The nanobody in this example covered a patch of loops and a short strand near the C-terminal end of a serine acetyltransferase sequence from Geobacteraceae. The patch offered charged side chains, exposed backbone and several nonpolar residues. All structures and binding outcomes described here were computed, and none was measured in an experiment.

Target sequence: MKTPCNQYLKFDLYRYFYPNDAVNSISSLGKVKKIFLTQGIWALIVYRAGSWCVRNKKQFGPLVKVLLPLITIWQKLVEMTTGIEIPFTAKIGRGLYIGHFGQIILSPMAVLGECCNISQGVTIGQAGRGDQQFVPVIGDRVYIGPGAKLFGKIVVGNDVAIGANAVVTRDLPNNAVAVGIPAKIINFGSSRDFVNFNKNKM

Starting nanobody: EVQLVESGGGLVQAGGSLRLSCVASGIISDDQALAWYRQPPGNERDWVATIIKDETSYADSVKGRFTVSRDNAKNTLYLQMNSLEPEDTATYYCWDWDNDIWGQGTLVTVSS

In silico complex, binder last:
């Protein structure tokens, strides 16, 4: 199902407001407090604003020309204070959850599906030299554990769980659990125990 | 140096079945992840199925119709393809995930 562009941030915030099936409501003050105190949300707000500007340059050119420099300054402040670098050109589906903050680095070419989890120390980057420089394409509901490194021309399937500090350089099929350096597939237990949210809200 | 050789491809009518084999020149262990991929004409390779030990995972497009299995005594990976559709037409490759070794592929054509 295609999510309207103005609703991507809404579903990102829902990952924080409704973290499991037991949480069905949150007060307006609770929402404001969560946004103010959660560095991952700061990074998501700036990323979604900047990404909208990049995607809408042609239709809203004069407005974007004024806004994009301001949003870029804002992005740099967020990067400096949180250690979260998500370029405006990264293609990230709705409902991204950023656990903690610090040393989170995504390539400008990164592709992530819906309802993914990333955390402190995660790098999604290109690998290789010369004409073999590619970045991962990551599916839906993927759990990327703290410190995990994903490099190269790889496809990560849906519902994959990647262990802490794992180095992934090869394709991971749907439901795989992968750990280690280099990462090895250890089973097909999926990400279901790690990627949590109230399914009725999404 | 391990080599993988696929066989069993051919022409089959929609609704039919085929069984693909992938024979390894070396010993296959349960700890190795072995996979089937397919490349439709003019398209990129798509993941089909993966097996490690007794656990399997399938692409949504083939789930319920395809079954991956292996016989370690024969160093062979199998793909049983049932209820074939024209969209299944592709060159099918086996892949030794752990060693990053690909077979040469076997062509499957499903006519309507």
């Amino acid at each position: 199902m295609k999510t309207p562009c103005n609703q991507y941030l809404k579903f990102d915030l829902y990952r924080y407001f409704y973290p499991n099936d037991a949480v069905n409501s949150i007060s307006s003050l609770g929402k404001v407090k969560k946004i103010f105190l959660t560095q991952g949300i700061w990074a998501l707000i700036v990323y979604r604003a900047g990404s909208w500007c990049v995607r809408n340059k042609k239709q809203f050119g004069p407005l974007v020309k004024v806004l994009l420099p301001l949003i870029t300054i804002w992005q740099k402040l967020v990067e400096m204070t949180t250690g979260i670098e998500i370029p405006f050109t990264a293609k990230i589906g709705r409902g991204l959850y950023i656990g903690h903050f610090g040393q989170i680095i995504l390539s400008p070419m990164a592709v992530l599906g819906e309802c993914c989890n990333i955390s402190q120390g995660v790098t999604i980057g290109q690998a290789g030299r010369g004409d073999q420089q590619f970045v991962p394409v990551i599916g839906d509901r993927v759990y990327i554990g703290p410190g995990a490194k994903l490099f190269g021309k790889i496809v990560v399937g849906n519902d994959v769980a990647i262990g802490a500090n794992a180095v992934v350089t090869r394709d991971l099929p749907n439901n795989a659990v992968a750990v280690g350096i280099p990462a090895k597939i250890i089973n097909f237990g999926s990400s279901r125990d790690f990627v949590n949210f109230n399914k009725n809200k999404m | 140096e391990v080599q993988l050789v696929e066989s069993g491809g051919g022409l089959v009518q929609a609704g039919g079945s085929l069984r693909l084999s992938c024979v390894a020149s070396g010993i296959i262990s349960d700890d190795q992840a072995l996979a089937w991929y397919r490349q439709p004409p003019g398209n990129e390779r798509d993941w089909v199925a993966t097996i490690i030990k007794d656990e399997t995972s399938y692409a949504d497009s083939v789930k319920g119709r395809f079954t991956v299995s292996r016989d370690n005594a024969k160093n062979t990976l199998y793909l049983q393809m049932n209820s074939l559709e024209p969209e299944d037409t592709a060159t099918y490759y086996c892949w030794d995930w752990d060693n990053d070794i690909w077979g040469q592929g076997t062509l499957v054509t499903v006519s309507s």

Residues are numbered sequentially along each chain, without an antibody numbering scheme. In the starting model, the binder's CDR2 loop lay against target Pro173, Ile185 and Phe188, while its CDR3 met target Arg170, Asp171 and Lys184. Each candidate was made from the best design so far, called the parent.

## Candidate 1: Y58L and D98Y

Binder Tyr58 only grazed target Asn174, whereas Asp98 formed a salt bridge with target Lys184 and used its backbone to hydrogen-bond to Arg170. With Y58L and D98Y, the candidate came out far behind in the prediction. It could not be placed reliably on the target. Loss of the salt bridge was a plausible cause, although the two changes were not separated.

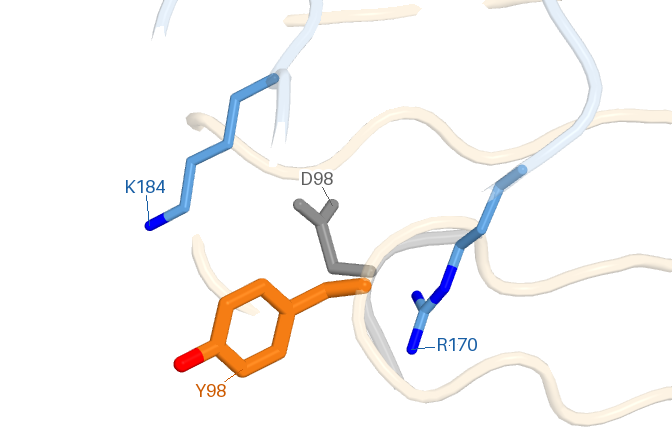
D98Y beside target Arg170 and Lys184, with the old side chain in gray, the new one in orange and target residues in blue. Here and below, any dashes link polar atoms that lie close in one sampled model; a bond that most other predictions lack is treated as absent in the text.

## Candidate 2: S57F

Ser57, in CDR2, hydrogen-bonded to the backbone of target Asn174 and rested against Phe188. The S57F candidate was expected to be a much weaker binder, and its position on the target was uncertain. Phenylalanine had no hydroxyl to offer, and its ring probably needed more room than this site allowed.

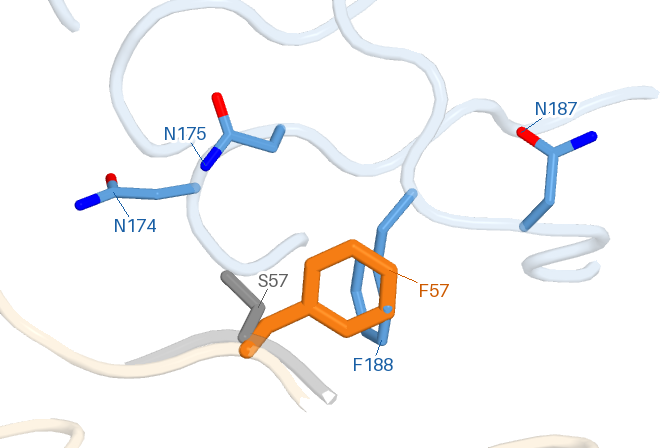
S57F laid onto the parent's pose, with target Asn174, Asn175, Asn187 and Phe188.

## Candidate 3: D100F

D100F replaced a CDR3 aspartate that made only glancing contact with target Arg170. The prediction put this candidate far behind, without a dependable binding geometry. So light a contact did not explain the size of the loss, though a short acid may have suited the nearby arginine better than a bulky ring.

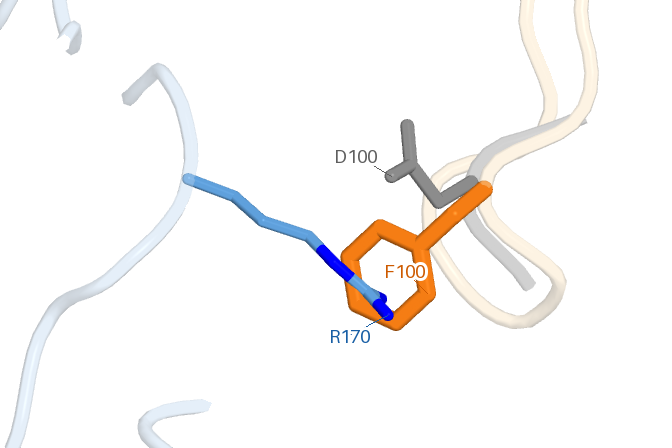
D100F laid onto the parent's pose, beside target Arg170.

## Candidate 4: E55D and D100S

E55D shortened a CDR2 glutamate that lay along target Asn187 and Phe188 and hydrogen-bonded to the Phe188 backbone. D100S removed the acid near target Arg170. Together they gave a much weaker predicted binder with no well-defined placement. Aspartate may have fallen short of the target backbone, but either change could have been responsible.

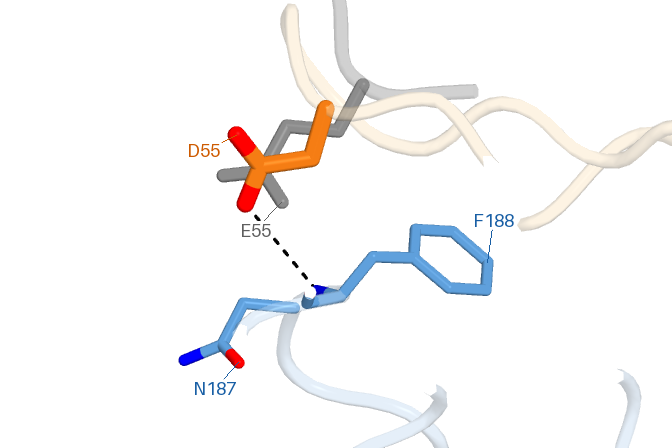
E55D with target Asn187 and Phe188.

## Candidate 5: D98N

D98N exchanged the binder's salt-bridge partner for target Lys184 with a neutral amide of similar size. This candidate came out far behind in the prediction, and no trustworthy complex emerged. Because the shape had hardly changed, the result suggested that the negative charge mattered, which also fitted the earlier tyrosine variant.

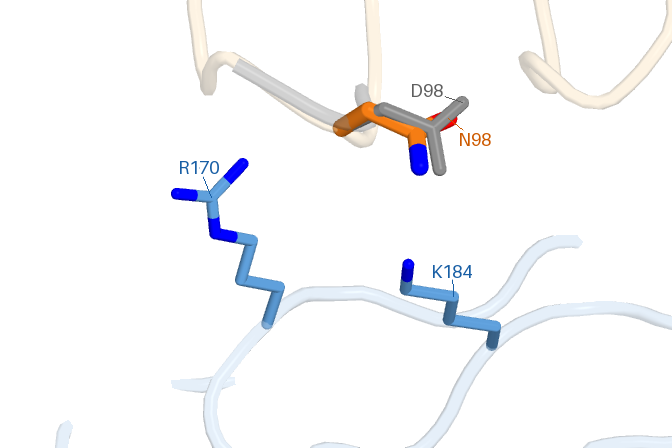
D98N with target Arg170 and Lys184.

## Candidate 6: I52L and W97H

Binder Ile52 touched target Ile185 and Phe188. Binder Trp97 lay against target Arg170, Lys184 and Ile185, with hydrogen bonds to Arg170 and the Asp171 backbone. Carrying I52L and W97H, the candidate was expected to be a much stronger binder, and it became the parent.

Leu52 now met target Ile185 and Ile186. His97 kept both hydrogen bonds but left Lys184, while binder Asp98 settled against that lysine and Asp100 against Arg170. The smaller ring may have let these acids approach their partners, or leucine may have fitted the strand better. Neither change could be credited alone.

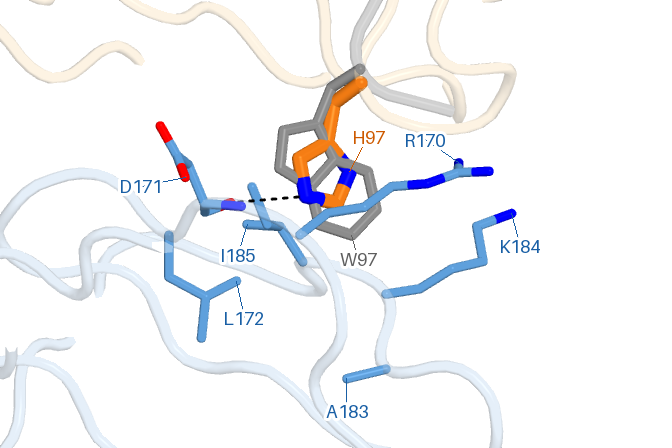
W97H among target Arg170, Asp171, Leu172, Ala183, Lys184 and Ile185.

## Candidate 7: H97M

H97M put a flexible, nonpolar chain in place of the histidine that touched target Arg170 and Ile185 and bonded to the Asp171 backbone. In the prediction it fell far behind the new parent. Met97 contacted target Pro173 and Ile185 and kept its backbone bond to Arg170, but the bond to Asp171 disappeared. Tryptophan and histidine both carried a ring NH, so this position probably needed a hydrogen-bond donor.

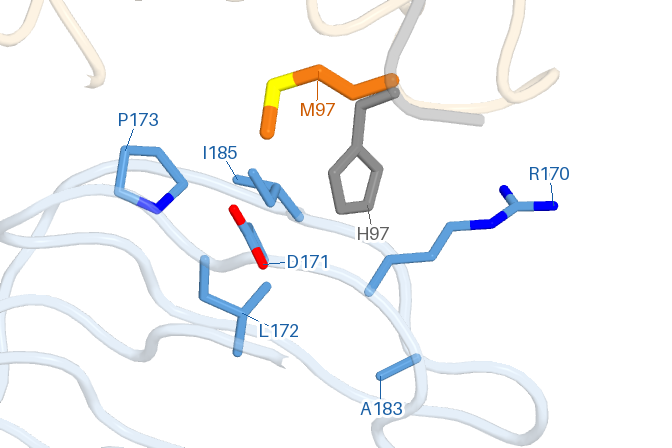
H97M among target Arg170, Asp171, Leu172, Pro173, Ala183 and Ile185.

## Candidate 8: L52F and D100R

L52F enlarged the leucine lying against target Ile185 and Ile186, and D100R reversed the charge next to target Arg170. The expected result was a much weaker binder, whose orientation remained unresolved. Crowding at the strand and repulsion between arginines were both reasonable explanations.

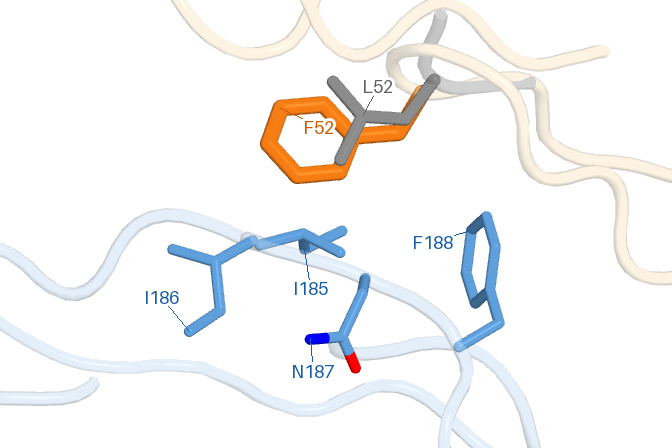
L52F laid onto the parent's pose, with target Ile185, Ile186, Asn187 and Phe188.

## Candidate 9: T50I

Binder Thr50 sat against target Pro173 and Phe188, and T50I made it larger and fully nonpolar. The candidate came out behind in the prediction. Ile50 touched the same residues, so the contacts gave no clear reason. The space may simply have fitted threonine better.

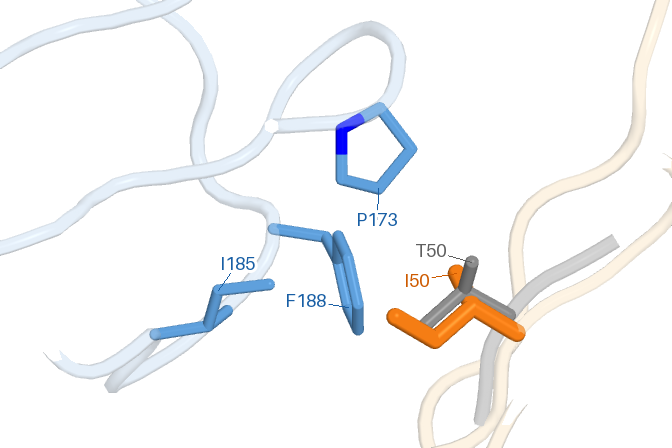
T50I with target Pro173, Ile185 and Phe188.

## Candidate 10: D98T and N99P

D98T and N99P altered neighbors in CDR3, where Asp98 paired with target Lys184 and Asn99 just brushed Arg170. Predicted binding was much weaker, and the model found no convincing arrangement of the two chains. Threonine could not supply the salt bridge, and proline may also have distorted the backbone that bonded to Arg170.

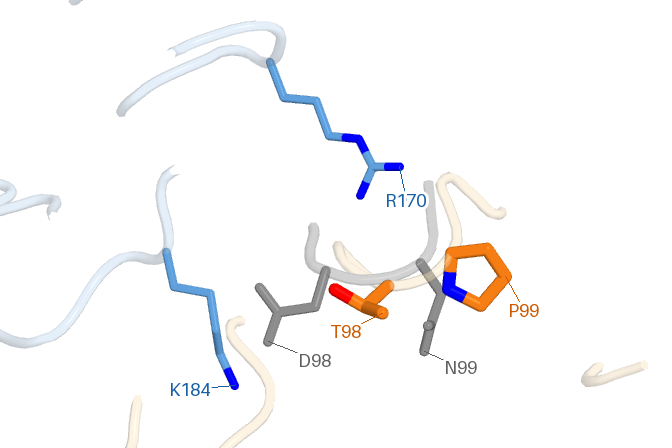
D98T and N99P laid onto the parent's pose, with target Arg170 and Lys184.

## Candidate 11: N99D

N99D placed a negative charge where binder Asn99 had skimmed target Arg170. This candidate came out ahead in the prediction, and the change joined I52L and W97H in the parent. Asp99 still made only marginal contact. The gain may have reflected longer-range attraction to target Arg170 and Lys184, since opposite charges need not touch to interact.

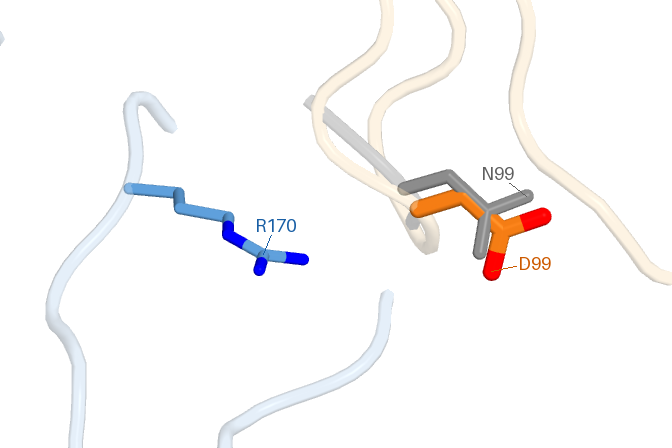
N99D beside target Arg170.

## Candidate 12: W95Y

Binder Trp95 lay against target Arg170 and Asp171, and W95Y substituted a smaller aromatic ring. The candidate was expected to be a far weaker binder. Tyr95 scarcely reached Arg170, and binder Tyr37 and His97 both lost their hydrogen bonds to target Asp171. The broad indole therefore seemed to support neighboring interactions as well as its own.

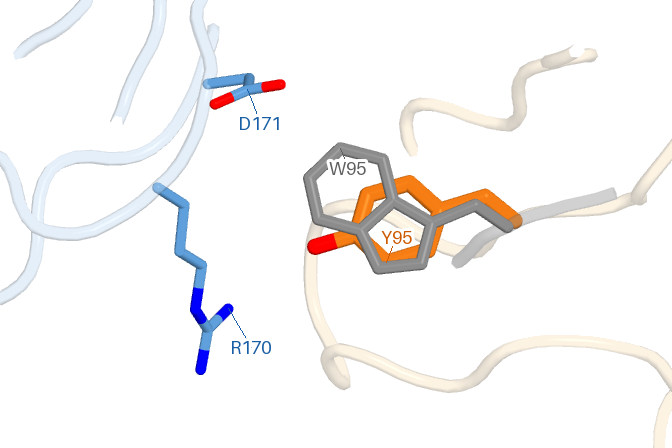
W95Y with target Arg170 and Asp171.

## Candidate 13: S29P

S29P introduced proline at a CDR1 serine that had no lasting contact with the target. The candidate was expected to be a stronger binder and was carried forward as the parent. Pro29 made no stable contact either, but nearby binder Asp31 gained a salt bridge and a backbone hydrogen bond to target Lys184. By restricting the backbone, proline may have held the loop in a shape that presented Asp31 to the lysine.

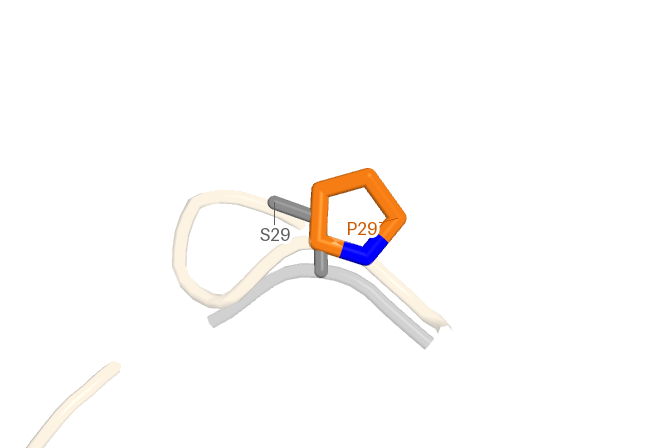
S29P, with no target residue close enough to be drawn.

## Candidate 14: T50N and D100N

T50N and D100N placed amides where binder Thr50 met target Pro173 and Phe188 and where Asp100 met Arg170. The pair came out far behind in the prediction.

Both new residues kept those contacts. Asn50 gained a hydrogen bond to the target Asn174 backbone, while binder Ser57 switched its bond from Asn174 to Asn175 and His97 reached target Leu172. However, binder Tyr37 lost its bond to target Asp171, and Trp95 lost contact with Arg170. This rearrangement, the missing charge at position 100, or both may have outweighed the new contacts.

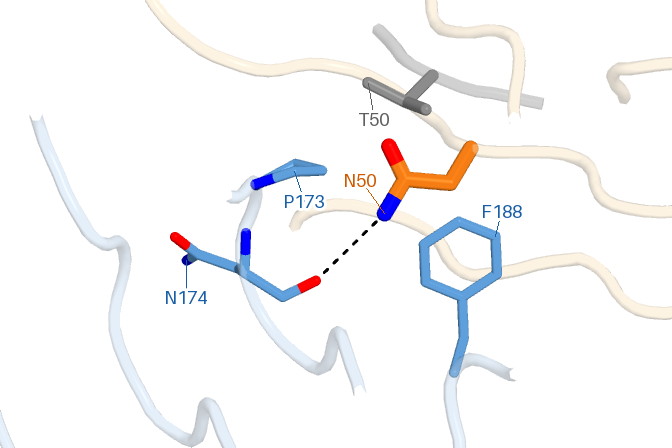
T50N with target Pro173, Asn174 and Phe188.

## Candidate 15: D100E

D100E lengthened the acid resting against target Arg170 by one methylene group. A much weaker binder was predicted. Glu100 kept the contact and even formed a salt bridge with Arg170, so the contacts did not account for the loss. Taken with the other variants here, the result suggested that charge alone was insufficient and that aspartate's short side chain suited the loop.

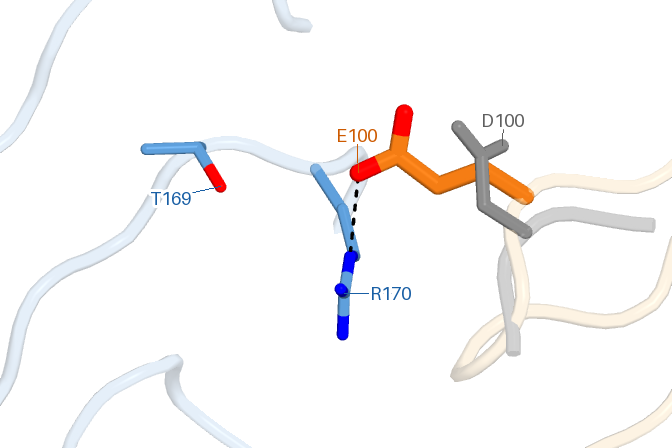
D100E with target Thr169 and Arg170.

## The resulting design

The best design overall was candidate 13, which carried S29P, I52L, W97H and N99D. It was expected to be a much stronger binder than the starting nanobody, and its interface was modelled with confidence.

Final sequence: EVQLVESGGGLVQAGGSLRLSCVASGIIPDDQALAWYRQPPGNERDWVATILKDETSYADSVKGRFTVSRDNAKNTLYLQMNSLEPEDTATYYCWDHDDDIWGQGTLVTVSS

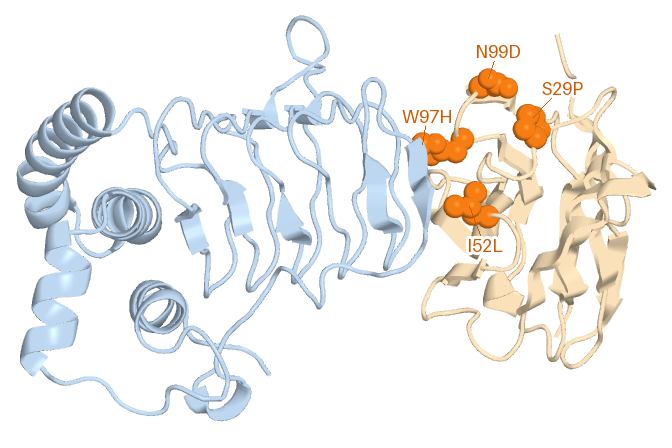
The whole final complex, with the target in pale blue, the binder in pale orange and the side chains changed by S29P, I52L, W97H and N99D as orange spheres.

Around target Arg170 and Lys184, the predictions favored short acids at binder positions 98, 99 and 100, together with a proline at 29 that appeared to bring Asp31 into play. Near target Asp171, they favored the large ring of binder Trp95, the hydrogen bond from Tyr37 and a hydrogen-bonding ring at 97. Framework residues extended the interface, with Glu44 pairing with target Lys153 and Trp47 covering Pro173 and Asn174.

Along target Pro173 and the stretch from Ile185 to Phe188, the predictions favored modest side chains in CDR2: threonine at 50, an aliphatic residue such as leucine at 52, and serine at 57, with Glu55 reaching the target backbone. They argued against adding bulk to CDR2, neutralizing Asp98, shrinking Trp95, removing the donor at 97, or replacing Asp100, even with a longer acid.